# Reshaping a nanobody interface against ribosomal protein L18

The target is 50S ribosomal protein L18 from flowering plants, possibly a single domain of it, and the binder is a nanobody.

Target sequence: MSLAKRYVLRLFISLKYVTANVVDRQSGRVVVTASSVEKPLRDGLECGRTCNAKAAAAVGEVLAMRIKVDGLAREPIHAAAAKEIEKKGFKNRTKVWAILNALRNHGVNLHIDDDGDHRPHV

Starting nanobody: QVQLVQSGGGLVQAGGSLRLSCAASVRISSIFSMGWYRQAPGKQRELVADILRRGKGAYADSGKGRFTISRDNAKNTVYLQMNRLKPEDTAVYYCHAELTSPGQPEAWGQGTQVTVSS

Modelled complex:
Amino acid sequence: MSLAKRYVLRLFISLKYVTANVVDRQSGRVVVTASSVEKPLRDGLECGRTCNAKAAAAVGEVLAMRIKVDGLAREPIHAAAAKEIEKKGFKNRTKVWAILNALRNHGVNLHIDDDGDHRPHV
Amino acid sequence: QVQLVQSGGGLVQAGGSLRLSCAASVRISSIFSMGWYRQAPGKQRELVADILRRGKGAYADSGKGRFTISRDNAKNTVYLQMNRLKPEDTAVYYCHAELTSPGQPEAWGQGTQVTVSS
């Protein structure tokens, strides 16, 4: 346990695609991934032309399943939610929340940052 | 669990103003994010504005410069002030909260009709 935040969530969101990765900062590698363009998700999605919040939720559900299969369900996974929301822009806020909520609902030990990096202790 | 109760809304002429209110059954300082979505007939529900627990309000392009989201912790209520309303703002407005709790990640208000006549 050499890093305070060993596992971090990284999101990649575009008009047509959603990808969510768990990065192991100790190795620098993506250790779990899920994307809306994968065959299992595409076969189950009915979102037509747009990759919407429903598709983002499905990505989160699959990621949660894979996190459990890979034995990481009890490992803290850190999400800088405020930063992700700001970086992704207003149009994508609903998709970000859909992913995070799906992870929470499916038993991932998700640590959500609600104040950013410079929050003083209160 | 957490419930959101909306008030405000109604019929207003173009150029007018309305303030929407959303009261929560828990302290709003404990809610990660609150905001409003709207849904016009035949359209998808879209996020209009939200405010993070310790952040400033953020707005969709359709309401920028006209809409202001704010919170009043003493009244346990979040407000959407809508100025210079246009007929295109006509929709049902839904208050929404991100709770991030495992049992209830989000909550929705009952909806309120806003109608802007020309």
């Amino acid at each position: 346990m050499s890093l305070a935040k060993r596992y971090v969530l990284r999101l990649f969101i575009s008009l047509k695609y959603v990808t969510a990765n768990v990065v192991d900062r100790q190795s620098g590698r993506v250790v779990v991934t899920a994307s809306s363009v994968e065959k299992p998700l595409r076969d189950g999605l009915e979102c037509g032309r747009t990759c919407n919040a429903k598709a983002a939720a499905a990505v989160g559900e699959v990621l949660a399943m894979r996190i459990k299969v890979d034995g990481l369900a009890r490992e803290p996974i850190h999400a800088a939610a405020a930063k992700e929301i700001e970086k992704k822009g207003f149009k994508n806020r609903t998709k970000v929340w859909a992913i995070l909520n799906a992870l929470r609902n499916h038993g991932v030990n998700l640590h959500i940052d609600d104040d950013g990096d410079h929050r003083p202790h209160v | 669990q957490v419930q959101l109760v909306q008030s405000g809304g109604g019929l207003v002429q173009a150029g007018g103003s309305l303030r929407l209110s959303c009261a929560a059954s828990v302290r709003i300082s404990s809610i990660f994010s609150m905001g409003w979505y709207r849904q016009a007939p035949g359209k998808q529900r879209e996020l209009v504005a939200d405010i993070l627990r310790r952040g400033k309000g953020a707005y969709a392009d359709s309401g920028k410069g006209r809409f202001t989201i704010s919170r009043d912790n003493a009244k346990n209520t979040v407000y959407l002030q809508m100025n210079r309303l246009k007929p295109e703002d006509t929709a049902v407005y839904y208050c929404h909260a991100e709770l991030t709790s495992p049992g209830q990640p989000e909550a929705w208000g009952q909806g309120t009709q806003v109608t802007v006549s020309s």

The site is mostly helical, running from target A81 to N105, with an adjoining strand and an acidic loop. Residues are numbered sequentially along each chain, not by an antibody scheme. All structures and binding outcomes here come from computation rather than experiment. Each mutant is compared with the reference, the best design so far.

## 1. G55→K

Variant G55→K behaves as an improved binder in the prediction. The CDR2 glycine has no lasting contact with the target, whereas lysine forms a salt bridge with target E86. As the only substitution, it earns the credit, probably through that charge pairing. K55 enters the reference.

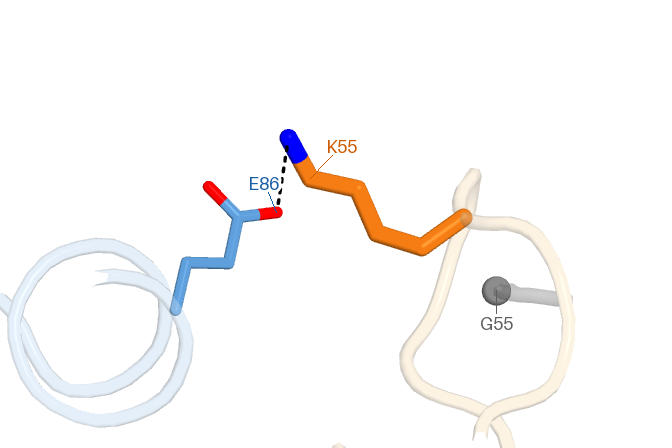
G55→K beside target E86, with the old residue in gray, the new side chain in orange and the target in blue. In every panel, a dashed line is a polar contact in that particular model; the discussion ignores those that don't recur across predictions.

## 2. S33→A/E98→F

After S33→A/E98→F, the nanobody is predicted to bind tighter. In CDR1, alanine rests against target W97, which serine only grazes. In CDR3, E98 gives up a hydrogen bond to target N101 and a salt bridge to target R104, while phenylalanine nestles among target W97, L100, N101, R104 and I112. Covering this largely hydrophobic patch plausibly outweighs the lost polar bonds, though the two contributions cannot be separated. Both substitutions are kept.

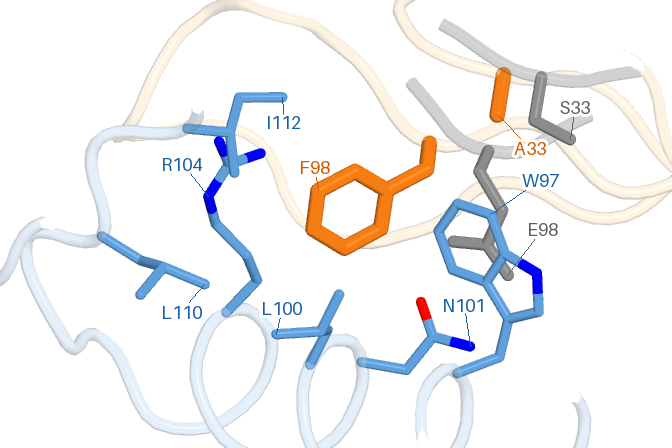
S33→A/E98→F with target W97, L100, N101, R104 and I112.

## 3. R54→K/P102→E

Predicted engagement of the target wanes with R54→K/P102→E. Lysine keeps the positive charge in CDR2 but loses the salt bridge to target D115. In CDR3, proline lies against target H111, while glutamate only skims that strand. Hydrogen bonds to target W97, N101 and R104 also vanish elsewhere, suggesting a wider disturbance. The reference stands.

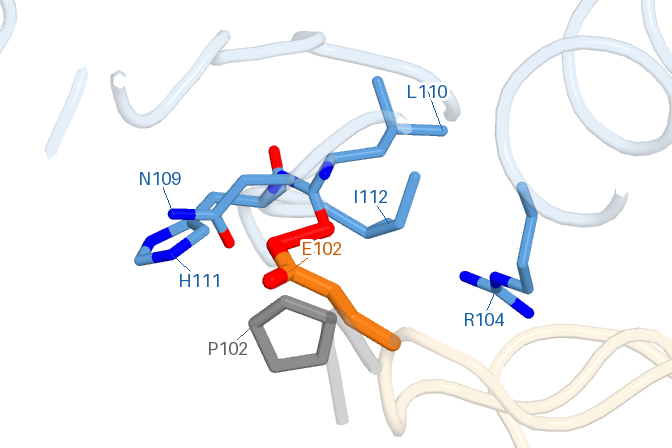
P102→E near target R104, N109, L110, H111 and I112.

## 4. Y59→W/F98→T

Mutant Y59→W/F98→T is flagged for a steep drop in predicted affinity. It yields no reliable bound structure, so its contacts are unknown. Y59 in CDR2 only brushes target F90, whereas F98 covers the patch beside target W97. Replacing that ring with small, polar threonine is the likelier cause, and the mutant is dropped.

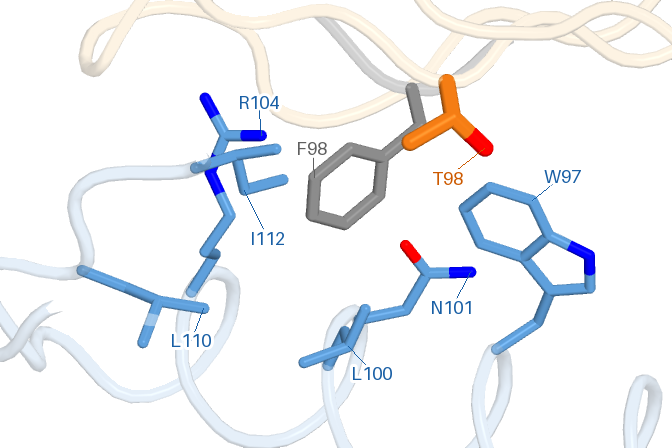
F98→T with target W97, L100, N101, R104 and I112.

## 5. R54→M/F98→H

With R54→M/F98→H, affinity is expected to decrease. Methionine trades the salt bridge to target D115 for contact with target H118. Histidine touches and hydrogen-bonds to target W97 but no longer reaches target L100 or I112. A smaller, more polar ring seems a poor match for this patch. Neither substitution is retained.

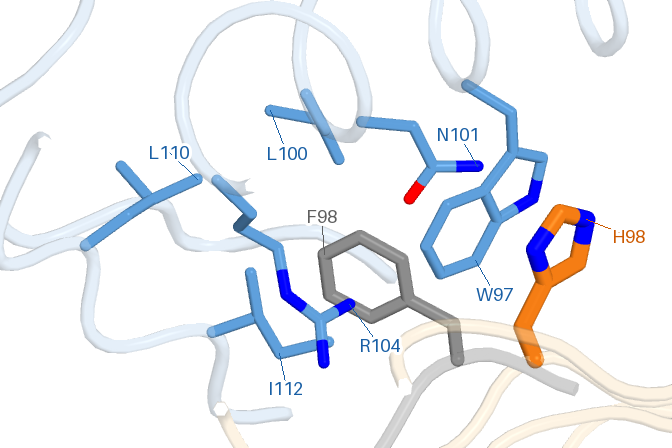
F98→H with target W97, L100, N101, R104 and I112.

## 6. F98→D/P105→L

Swapping in F98→D/P105→L is expected to leave a much weaker binder, and no dependable pose emerges. Binder P105 has little contact to lose, only skirting target R104 and N105. Aspartate, however, would bring a charge into the hydrophobic site of F98, which may be costly. The reference is unchanged.

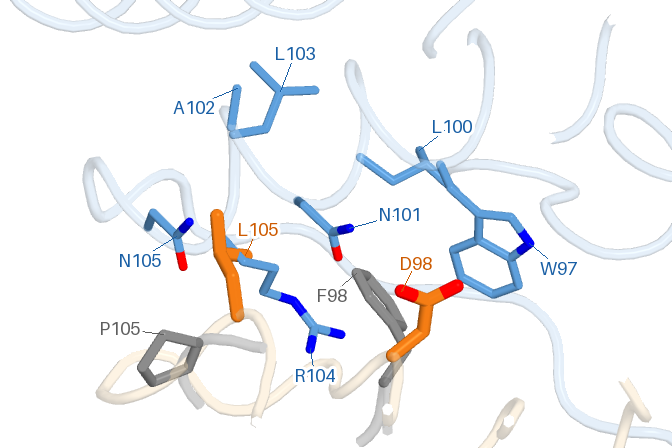
F98→D/P105→L laid onto the earlier design's pose, near target W97, L100, N101, R104 and N105.

## 7. L99→Y

Variant L99→Y is modelled as a compromised binder. Leucine and tyrosine make the same backbone hydrogen bond to target R104, so the contacts do not explain the decline. Leucine stays at this CDR3 position.

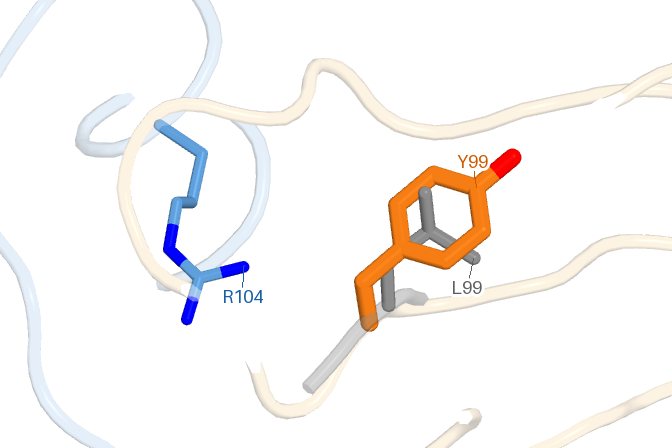
L99→Y beside target R104.

## 8. F98→Y/L99→G

After F98→Y/L99→G, the nanobody is predicted to bind more loosely. Tyrosine preserves most of the ring's contacts and adds hydrogen bonds to the backbone of target L100 and N101, but no longer leans on target R104. Glycine loses the backbone bond to that arginine, as does nearby binder Q104. Either substitution could be unsettling CDR3, and both are discarded.

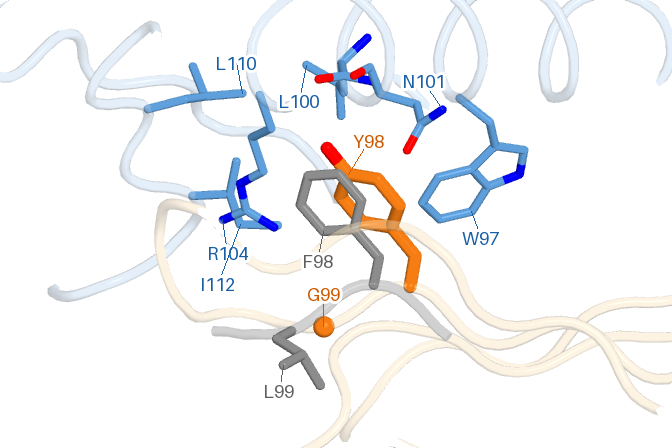
F98→Y/L99→G with target W97, L100, N101, R104 and I112.

## 9. Q104→G/P105→G

Computed engagement falls with Q104→G/P105→G. Binder position 104 keeps its backbone bond to target R104, and position 105 remains peripheral. Yet binder H96 loses its hydrogen bond to target N101, and binder E106 its packing against target N105. Adjacent glycines may make CDR3 too flexible, and the reference holds.

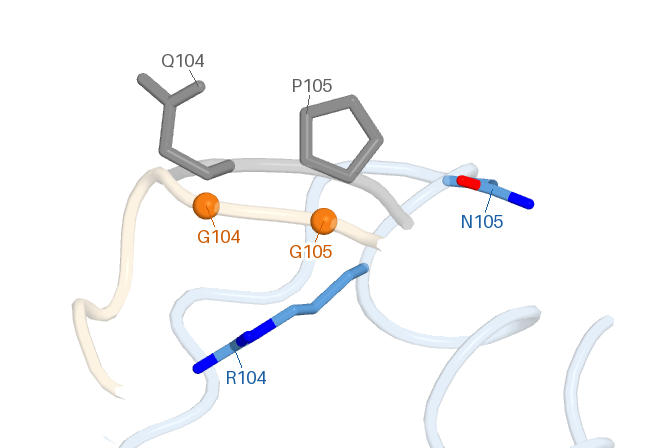
Q104→G/P105→G near target R104 and N105.

## 10. L52→V/K55→G

Mutant L52→V/K55→G registers a decline in predicted affinity. In CDR2, the shorter valine loses leucine's snug contact with target A82 and I85. Glycine removes the salt bridge to target E86, undoing the first mutant's gain, so the cost of valine alone is uncertain. L52 and K55 remain.

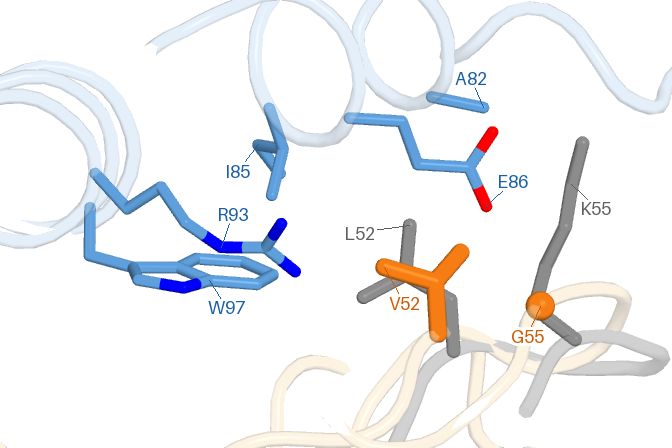
L52→V/K55→G with target A82, I85, E86, R93 and W97.

## 11. R53→H/F98→I

With R53→H/F98→I, affinity is expected to decrease sharply. In CDR2, the mostly neutral histidine loses arginine's salt bridge to target D115. Isoleucine retains only target W97 among the partners of F98, suggesting that this patch needs the reach of a flat ring as well as hydrophobicity. The mutant is set aside.

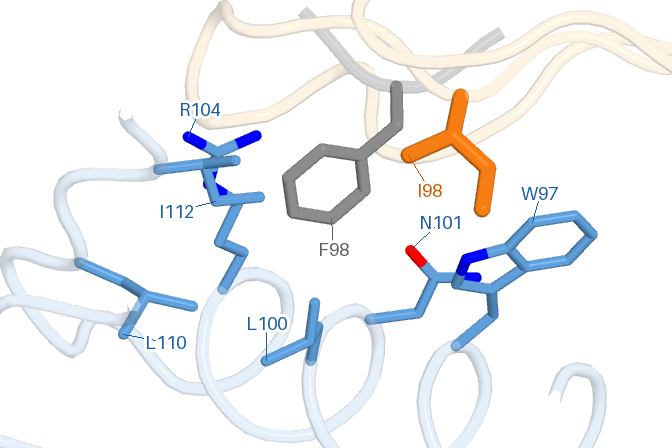
F98→I with target W97, L100, N101, R104 and I112.

## 12. R54→F/T100→A

Swapping in R54→F/T100→A should leave an equally good binder, according to the prediction. Phenylalanine lies against target D115 in place of the salt bridge, and alanine, like threonine, stays at the edge of target R104. The charge at binder position 54 therefore looks dispensable, which shifts suspicion in mutants 3 and 5 toward the accompanying substitutions. The reference is kept.

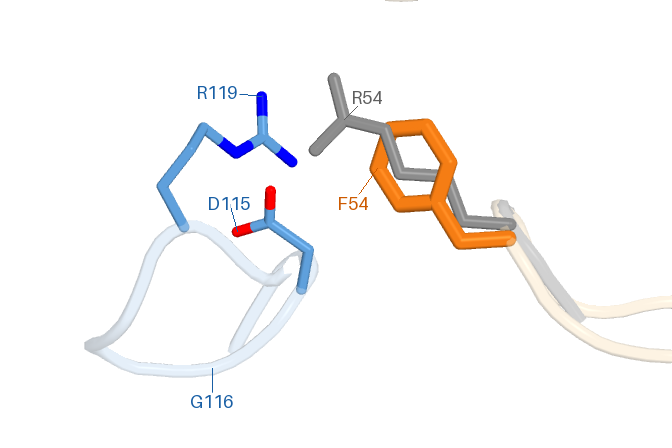
R54→F near target D115, G116 and R119.

## 13. A33→I/R53→T

Variant A33→I/R53→T behaves as a severely compromised binder in the model. Isoleucine still meets target W97, but its bulk may crowd that ring, whose hydrogen bond with binder D50 disappears. Threonine loses the salt bridge to target D115 and finds no stable partner. Both mutants lacking R53 fare badly, although neither isolates it. A33 and R53 stay.

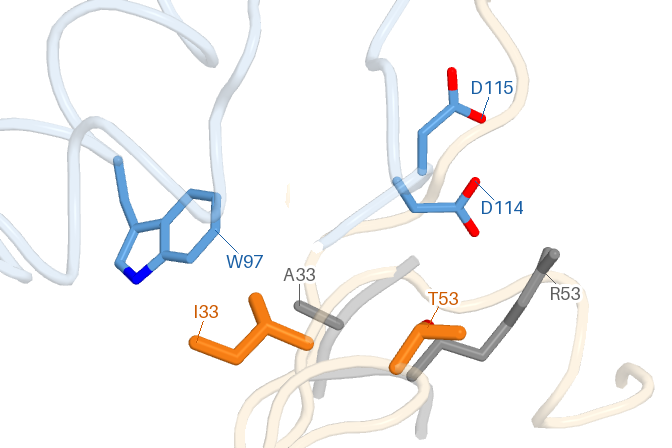
A33→I/R53→T with target W97, D114 and D115.

## 14. Y59→Q/T100→I

After Y59→Q/T100→I, the nanobody is predicted to bind tighter. Glutamine, like tyrosine, has only glancing contact with target F90. Isoleucine makes a backbone hydrogen bond to target R104 that threonine lacks here. Since the bond uses the main chain, any benefit may come from how CDR3 settles, and Q59 could also contribute. Both join the reference.

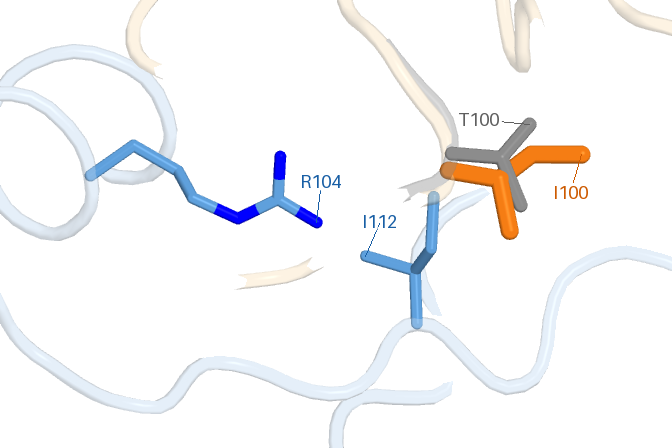
T100→I near target R104 and I112.

## 15. F32→L/F98→Y

Predicted engagement collapses with F32→L/F98→Y, and no trustworthy complex is obtained. In the reference, F32 of CDR1 spans target A81, A82, I85, W97, I112 and D114. Y98 still gives a bound pose in mutant 8, so losing the F32 ring may be the larger problem. Both phenylalanines are retained.

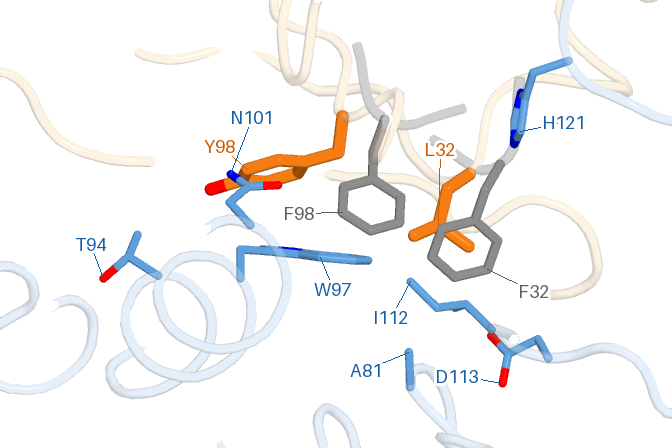
F32→L/F98→Y with target A81, T94, W97, N101 and I112.

## 16. P105→K/E106→T

Mutant P105→K/E106→T is marked by a rise in predicted affinity. Lysine settles against target N105, which proline hardly reaches. Threonine gives up glutamate's contacts with target N101, but lies against target R104 and N105 and hydrogen-bonds to the latter through both side chain and backbone. This closer fit may outweigh the loss of the I100 backbone bond. Both substitutions are carried forward.

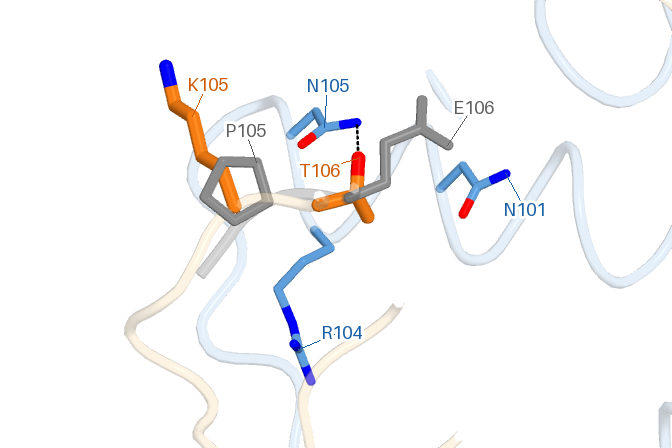
P105→K/E106→T with target N101, R104 and N105.

## What the target wants

The best design is mutant 16, carrying S33→A/G55→K/Y59→Q/E98→F/T100→I/P105→K/E106→T. It is predicted to bind far better than the start, with a confidently modelled interface.

Final nanobody: QVQLVQSGGGLVQAGGSLRLSCAASVRISSIFAMGWYRQAPGKQRELVADILRRKKGAQADSGKGRFTISRDNAKNTVYLQMNRLKPEDTAVYYCHAFLISPGQKTAWGQGTQVTVSS

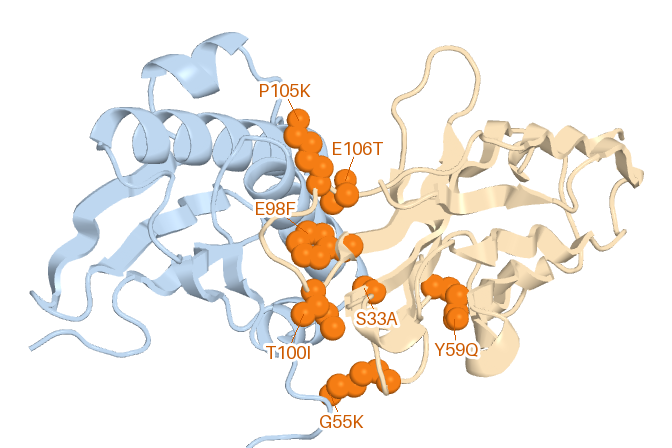
The final complex, with the target in pale blue, the nanobody in pale orange and the substituted side chains as orange spheres.

The predictions favor a hydrophobic core around target W97, with phenylalanines at binder positions 32 and 98, a small alanine at 33 and leucine at 52. Binder L47, A58 and A60 cover target F90, though they are never varied.

Around that core, they favor complementary charges: binder K55 with target E86, R53 with the target's D114 or D115, and the untested D50 with target R93. Binder position 54 appears more tolerant. In CDR3, they favor leucine at 99, backbone hydrogen bonds to target R104, and binder K105 and T106 against target N105.

The predictions discourage replacing either phenylalanine, removing the charge at binder 53 or 55, enlarging A33, and adding glycines to CDR3. Most of these warnings come from paired substitutions, so individual blame remains an inference.